How can a small helical protein hold on to a surface where a few nonpolar side chains lie among many charged ones? This site on a DUF4304 domain-containing protein from Phytoactinopolyspora alkaliphila spans helix, strands and loops, and mixes arginines and acidic groups with exposed hydrocarbon. A binder must cover the oily parts while finding partners for the polar groups it takes away from water.

The target sequence, possibly one domain of the protein: MTDGIELVDEELARELIAQGYEKTGRHASKGFGDEVTCYSFMHVSVRVVRDRGQWFFEASPTNGVDWFDADLWHACLTNETPPVEPRASAAQAHLLTNDLADLTETAQEAPMATVERLRSLRRARSQQRIGLDVGEDNS

The starting minibinder, 79 residues long: DEAERALERLFGRARRREFVQDIMEILLDLLPKAIEAEEDGDEEGAEEYRRKFRKAYNFLVRFLAEEAREEAEEEEEEQ

Modelled complex:
């Protein structure tokens, strides 16, 4: 169960292919297993980054120019606030898989408006991460 | 080899740059707000903007110092 990140990664890859994405590249670093796998469909790109045992799931509405993580995408698509603390990698992969159809449609329909919304959400999250818009820290 | 190392640095550097850029934009937003509040005679608001500015600035300084330390350690371990 806790070793399910590879299964979730495989499920995402299958969903990407099912929705018409093409695998456009794979870069393997000679470090400790670092790897980047990219997928594309028109202007939309998805990348799976494995960096020192950590997994990152990101998508770009601008053909790999601007990248945003799965938490930001989910917040954008649901008009919610993204979590300050990143979800676990498996949860991020599940979000991206489940959001993929909406993400693809939104990015194709309005790529620049989508970038603007995602950047705004990222800035708000960064404000929360440094403690500006969260409740007072009285300790 | 060299290209692969550069790609690793670009990915890490880009992520750090994004967070630093976000903090810088927050600072640039807060500074004129503090000045405008002071000029308008809103001392309570000006103090709140200054407090937020100092908090963000101190965070940025600490973040950059820690990144510099981590980079130095990685270079030594790489040999």
């Amino acid at each position: 169960m806790t070793d399910g990140i590879e299964l979730v990664d495989e499920e995402l890859a299958r969903e990407l292919i099912a929705q018409g994405y093409e695998k456009t590249g794979r870069h393997a670093s000679k470090g400790f297993g670092d790897e980047v796998t990219c997928y594309s469909f028109m202007h939309v790109s998805v990348r799976v980054v494995r960096d020192r045992g950590q997994w990152f799931f990101e998508a770009s509405p601008t053909n790999g120019v601007d990248w945003f993580d799965a938490d930001l995408w989910h917040a954008c698509l649901t008009n919610e606030t993204p979590p300050v603390e990143p979800r676990a990698s498996a949860a991020q992969a599940h979000l991206l898989t489940n959001d993929l159809a909406d993400l693809t449609e939104t990015a194709q329909e309005a790529p620049m408006a989508t970038v603007e919304r995602l950047r705004s959400l990222r800035r708000a999250r960064s404000q929360q991460r440094i403690g500006l818009d969260v409740g007072e820290d009285n300790s | 080899d060299e290209a692969e190392r550069a790609l690793e640095r670009l990915f890490g550097r880009a992520r750090r740059r994004e967070f630093v850029q976000d903090i810088m934009e927050i600072l640039l937003d807060l500074l004129p707000k503090a000045i405008e509040a002071e000029e308008d005679g809103d001392e309570e608001g000006a103090e709140e903007y200054r407090r937020k500015f100092r908090k963000a600035y101190n965070f940025l300084v600490r973040f950059l110092a820690e990144e510099a330390r981590e980079e130095a350690e990685e270079e030594e371990e790489e040999q």

All structures here are predicted, and every change in binding is a computational model's judgment of them, not a measurement. Each variant is made from the best design so far, called the parent, and compared with it.

What follows from F to L at position 11, in a binder loop, with R to I at position 15 and E to R at position 25, both in helix 2?

Result: The variant scores below the parent. In the parent, binder R15 lies against target F56, binder E25 grazes target R123, and binder F11 has no stable partner. The variant cannot be placed reliably on the target. Shortening residue 15 or bringing a positive charge near target R123 could be costly, but the effects cannot be separated.

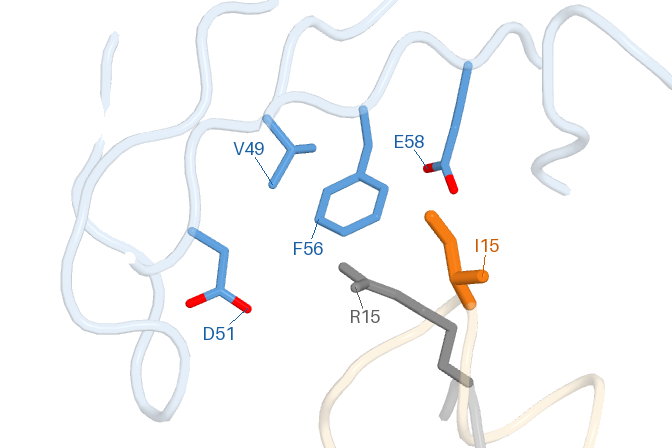
R to I at position 15 near target V49, D51, F56 and E58, with the old side chain gray, the new one orange and target residues blue. Here and below, any dashes link polar atoms that lie close in one sampled model; the text counts only contacts that most of the models share.

How does F to M at position 59, in helix 3, fare alone?

Result: It is expected to hurt. Binder F59 rests on target I130, and with methionine no dependable binding arrangement emerges. Both side chains are nonpolar, which suggests that the broad, rigid ring supplies something a flexible chain cannot.

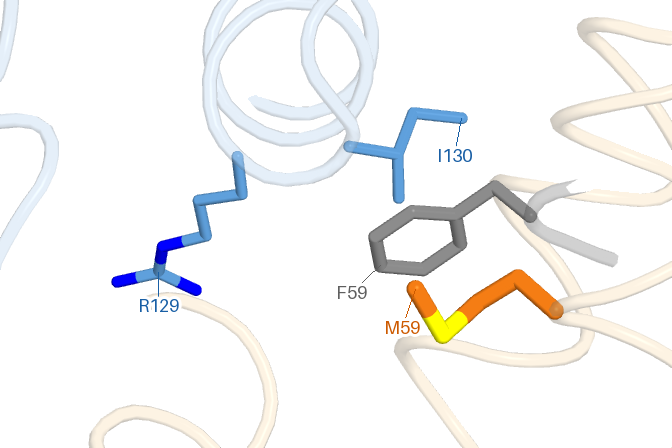
F to M at position 59, beside target R129 and I130.

What if helix 2 takes E to Q at position 18, D to Q at position 22 and I to S at position 26?

Result: A large predicted loss follows. The parent's E18 and D22 both form salt bridges with target R122, and D22 also hydrogen-bonds to target S126. Binder I26 sits against target R123 and Q127. The variant's placement is uncertain, but neutral amides cannot form salt bridges and serine offers little packing surface, so all three replacements may contribute.

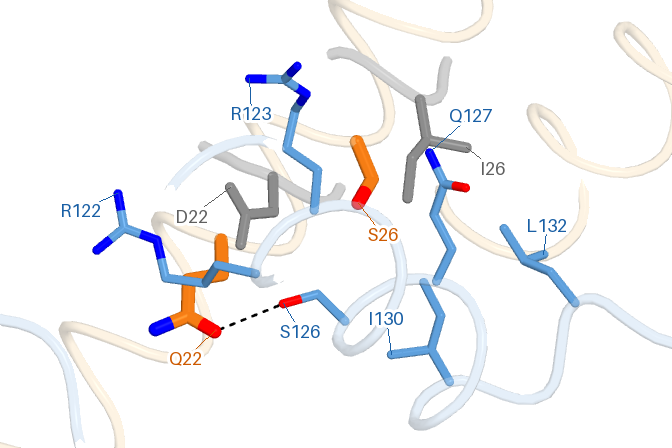
D to Q at position 22 and I to S at position 26, with target R122, R123, S126 and Q127.

What comes of pairing R to M at position 15 with F to L at position 59?

Result: The pair scores far below the parent. It alters both the binder residue on target F56 and the one on target I130, leaving no trustworthy model of the complex. The loss fits a preference for a ring at position 59, though the replacement at 15 may share the blame.

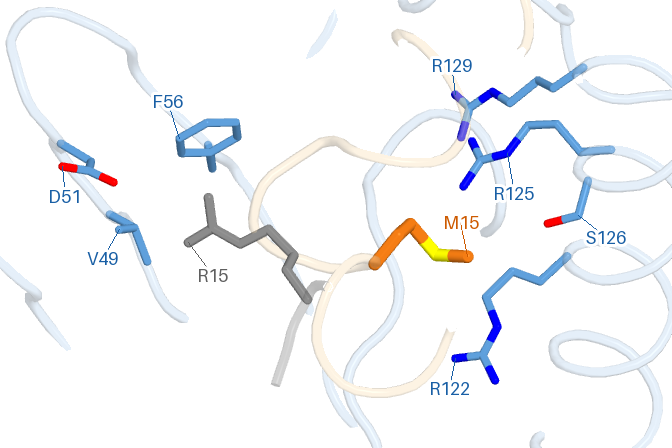
R to M at position 15 near target V49, D51 and F56, with the variant laid onto the parent's pose.

How about E to D at position 18 with L to I at position 30, both in helix 2?

Result: Predicted binding is essentially unchanged, and the parent stays. The shorter binder D18 still makes the salt bridge to target R122, while binder I30 only brushes target L132, as leucine does. These conservative replacements appear to preserve the existing contacts.

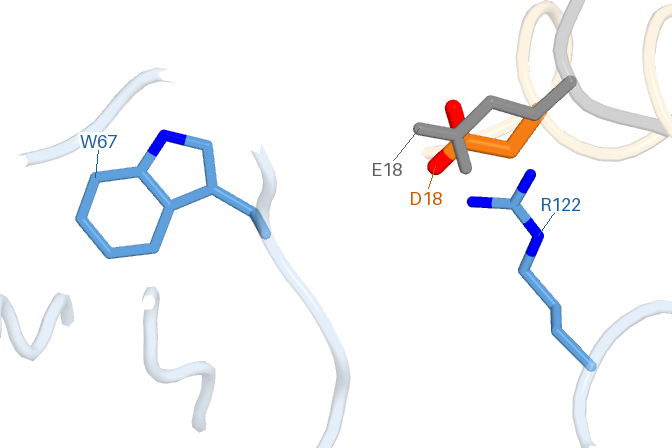
E to D at position 18, with target W67 and R122.

What is the effect of E to W at position 8, in helix 1, together with I to N at position 26 and F to P at position 59?

Result: The set is expected to hurt greatly. Binder E8 has no lasting contact in the parent, but binder I26 covers target R123 and Q127, and binder F59 covers target I130. The new contacts cannot be established. Plausibly, polar asparagine packs poorly, while proline both removes the ring and disrupts helix 3.

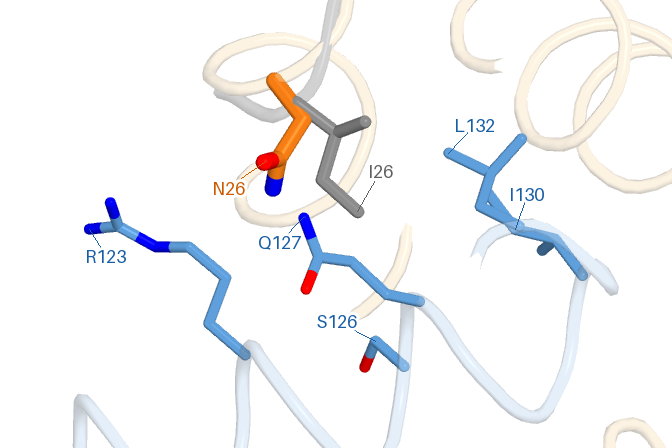
I to N at position 26 near target R123, Q127 and I130, with the variant overlaid on the parent's pose.

Where does I to V at position 26, plus K to I at position 52 in helix 3, leave the design?

Result: It scores below the parent, with no clear bound position. Valine offers target R123 and Q127 one carbon fewer, and isoleucine replaces the long lysine chain that leans on target L132. Either replacement could loosen the fit.

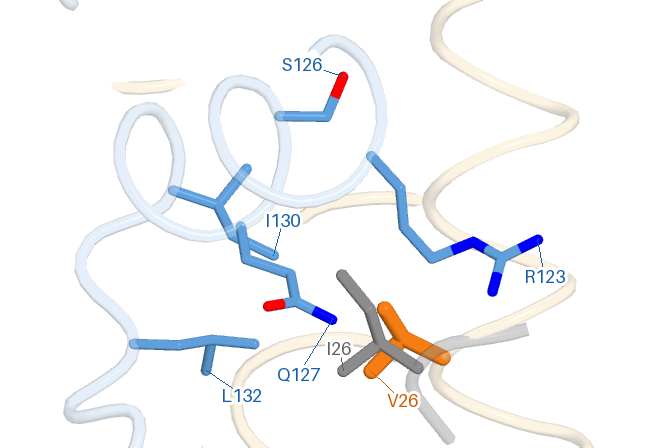
I to V at position 26, among target R123, S126, Q127 and I130.

What does K to V at position 52 do by itself?

Result: This is a predicted loss. The parent's contact with target L132 cannot be followed into the variant, whose docking is uncertain. Valine is short, branches next to the backbone and favors helices less than lysine, so it may suit this spot poorly despite the nonpolar neighbor.

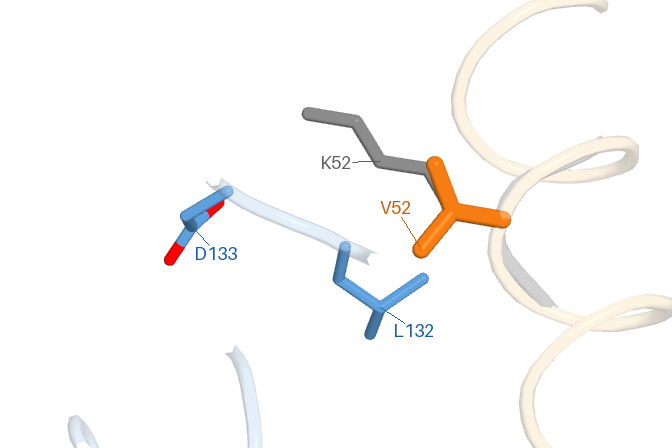
K to V at position 52 beside target L132 and D133, with the variant placed in the parent's pose.

What happens with F to Y at position 11, R to Q at position 15 and, in helix 3, K to N at position 55?

Result: The variant scores about level with the parent and is not kept. The binder shifts, and its Y11 settles on target F56 while its Q15 only skims target F56 and E58. Binder N55 loses lysine's hydrogen bond to the target G131 backbone and scarcely reaches target L132. The new aromatic contact may offset these losses.

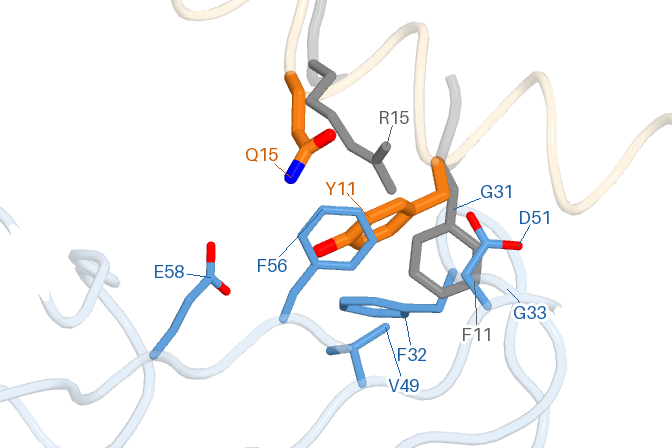
F to Y at position 11 and R to Q at position 15 near target F32, F56 and E58, with the old binder laid onto the new pose.

How does the design respond to F to R at position 11 and E to L at position 25?

Result: The pair is expected to help, and this variant becomes the parent. Binder R11 lies against target Q54, where phenylalanine has no regular partner. Binder L25, like the glutamate before it, hardly meets target R123. The binder also moves, bringing its R9 against target E85 and P86, so the gain may come from a wider footprint, though neither replacement is tested alone.

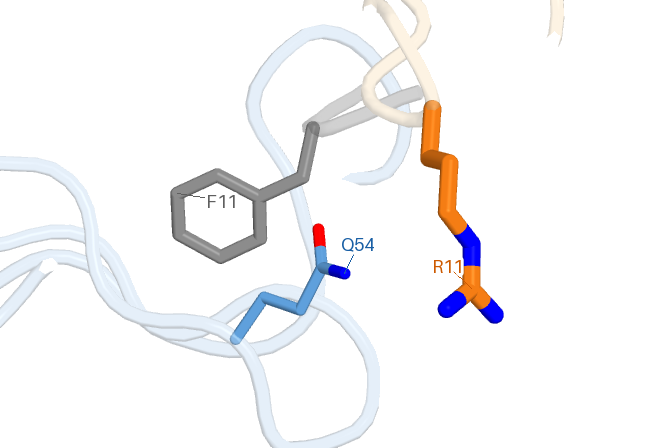
F to R at position 11 beside target Q54, with the old binder overlaid on the new pose.

What about R to N at position 9, in helix 1?

Result: A predicted gain makes this the new parent. Binder N9 gives up arginine's salt bridge to target E85, stays against target P86 and makes a backbone hydrogen bond to target Q54. Elsewhere, binder L25 now presses on target R123, although binder R11 nears the like-charged target R52. The smaller residue may permit a closer fit that outweighs the lost ion pair.

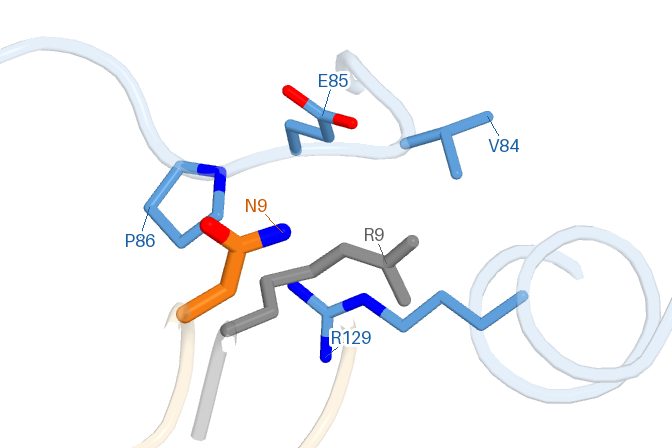
R to N at position 9, with target V84, E85 and P86.

What follows from R to M at position 13 and E to Q at position 18, in helix 2, with E to K at position 70, in helix 3?

Result: The variant scores far below the parent. Three salt bridges disappear: binder R13 to target D51, binder E18 to target R122, and binder E70 to target R52. Binder M13 has no steady partner, Q18 keeps only its packing, and K70 makes little contact. The binder shifts, losing helix 1 contacts with target Q54, E85 and P86. New contacts, including a bridge from binder R16 to target D51, apparently fail to compensate.

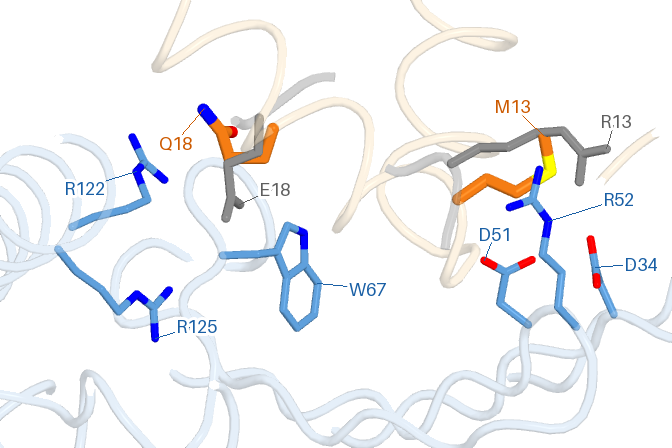
R to M at position 13 and E to Q at position 18, with target D51, R52 and R122.

How does F to E at position 19, in helix 2, compare?

Result: The predicted loss is large. Binder F19 nestles against target S126, R129 and I130, whereas the variant finds no convincing placement. Glutamate might seem a partner for the arginine, but it probably leaves a gap and puts a charge against nonpolar target I130.

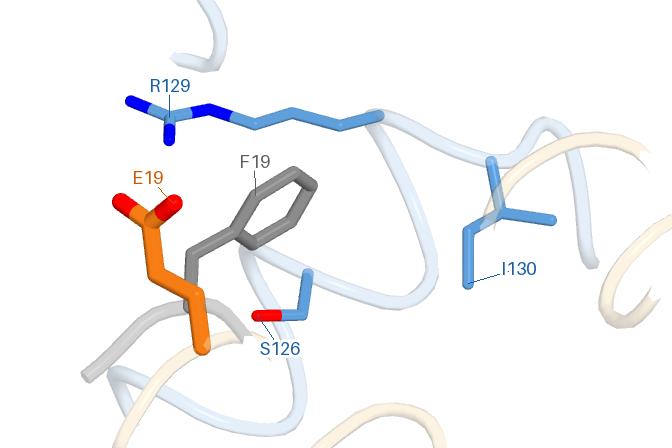
F to E at position 19, facing target S126, R129 and I130.

What if N to I at position 9 comes with G to R at position 12, in the loop, and E to H at position 70?

Result: Together they are expected to hurt badly. In the parent, binder N9 contacts target Q54 and P86, binder G12 sits lightly by target D51 and Q54, and binder E70 pairs with target R52. Arginine may crowd the loop and histidine lacks the negative charge, but the modelled complex is too uncertain to identify a cause.

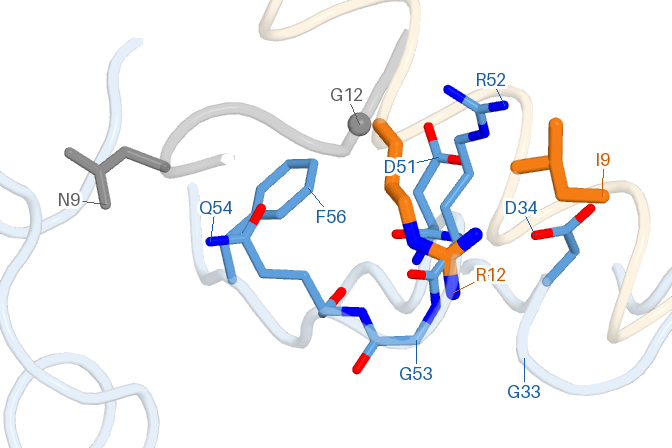
G to R at position 12 and N to I at position 9 near target D51, R52 and Q54, with the variant laid onto the parent's pose.

What comes of E to L at position 4, in helix 1, with E to K at position 48 and K to E at position 52, in helix 3?

Result: The variant scores above the parent and takes its place. Binder residues 4 and 48 make no consistent contact before or after. Binder E52, unbranched like lysine, still lies on target L132, despite the like charge of nearby target D133. Binder R11 exchanges its close approach to the charge of target R52 for a backbone hydrogen bond with that residue, while binder L25 eases off target R123. These contacts do not reveal which replacement helps.

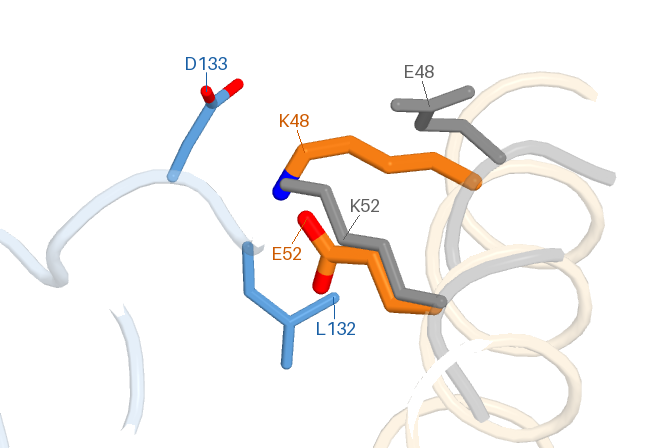
K to E at position 52 and E to K at position 48, with target L132 and D133.

What does E to D at position 18 do alone in this parent?

Result: It brings a large predicted loss. Binder D18 keeps the salt bridge to target R122, but binder R11 and G12 lose their backbone hydrogen bonds to target R52 and Q54. New hydrogen bonds join binder N9 to target E85 and binder E52 to target D133. Since the same replacement, paired with one at position 30, is tolerated in the starting design, glutamate's extra reach may matter only once the binder's loop is engaged.

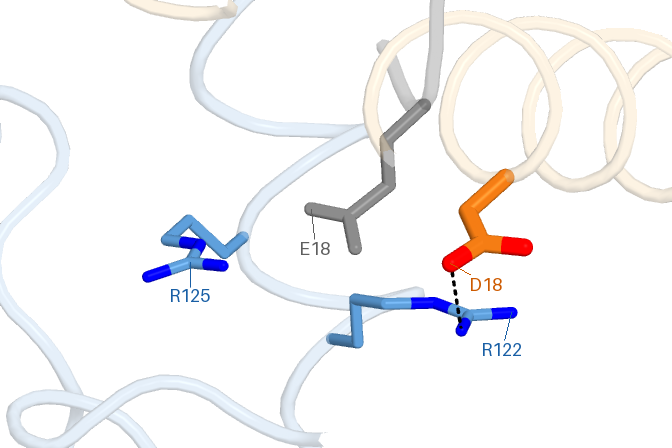
E to D at position 18, beside target R122 and R125.

How does A to Q at position 14, in helix 2, fare alongside F to E at position 19?

Result: The pair scores far below the parent and yields no reliable complex. Binder A14 makes a backbone hydrogen bond to target D51, and binder F19 covers target S126, R129 and I130. The replacement at 19 gives a large predicted loss by itself, so glutamine's part is unknown.

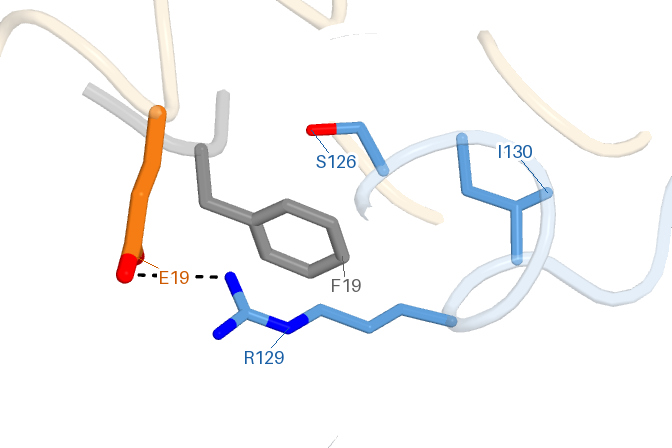
F to E at position 19, shown with target S126, R129 and I130.

The best design overall scores far above the start. It carries E to L at position 4, R to N at position 9, F to R at position 11, E to L at position 25, E to K at position 48 and K to E at position 52.

Its sequence: DEALRALENLRGRARRREFVQDIMLILLDLLPKAIEAEEDGDEEGAEKYRREFRKAYNFLVRFLAEEAREEAEEEEEEQ

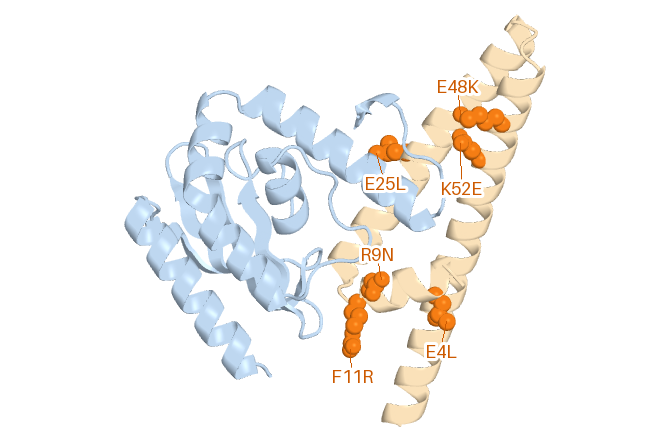
The whole final complex, with the target pale blue, the binder pale orange and side chains that differ from the start as orange spheres.

The predictions favor a nonpolar core of binder F19, I23, I26 and F59 around target I130, with rings at 19 and 59. Beside it, acids meet the target's arginines: binder E18 and D22 pair with target R122, binder D29 with target R123, and binder E74 with target R52. At one edge, asparagine is preferred to arginine at binder position 9, and binder residues 11 to 14 make backbone hydrogen bonds with target D51, R52 and Q54. At the other, unbranched chains at binder positions 52 and 55 lie along target L132.

Single replacements in the binder argue against glutamate at 19, methionine at 59, valine at 52 and, with the loop engaged, a shorter acid at 18. Combined replacements warn less directly against shrinking residue 26, enlarging G12 or neutralizing the acids that face target R122.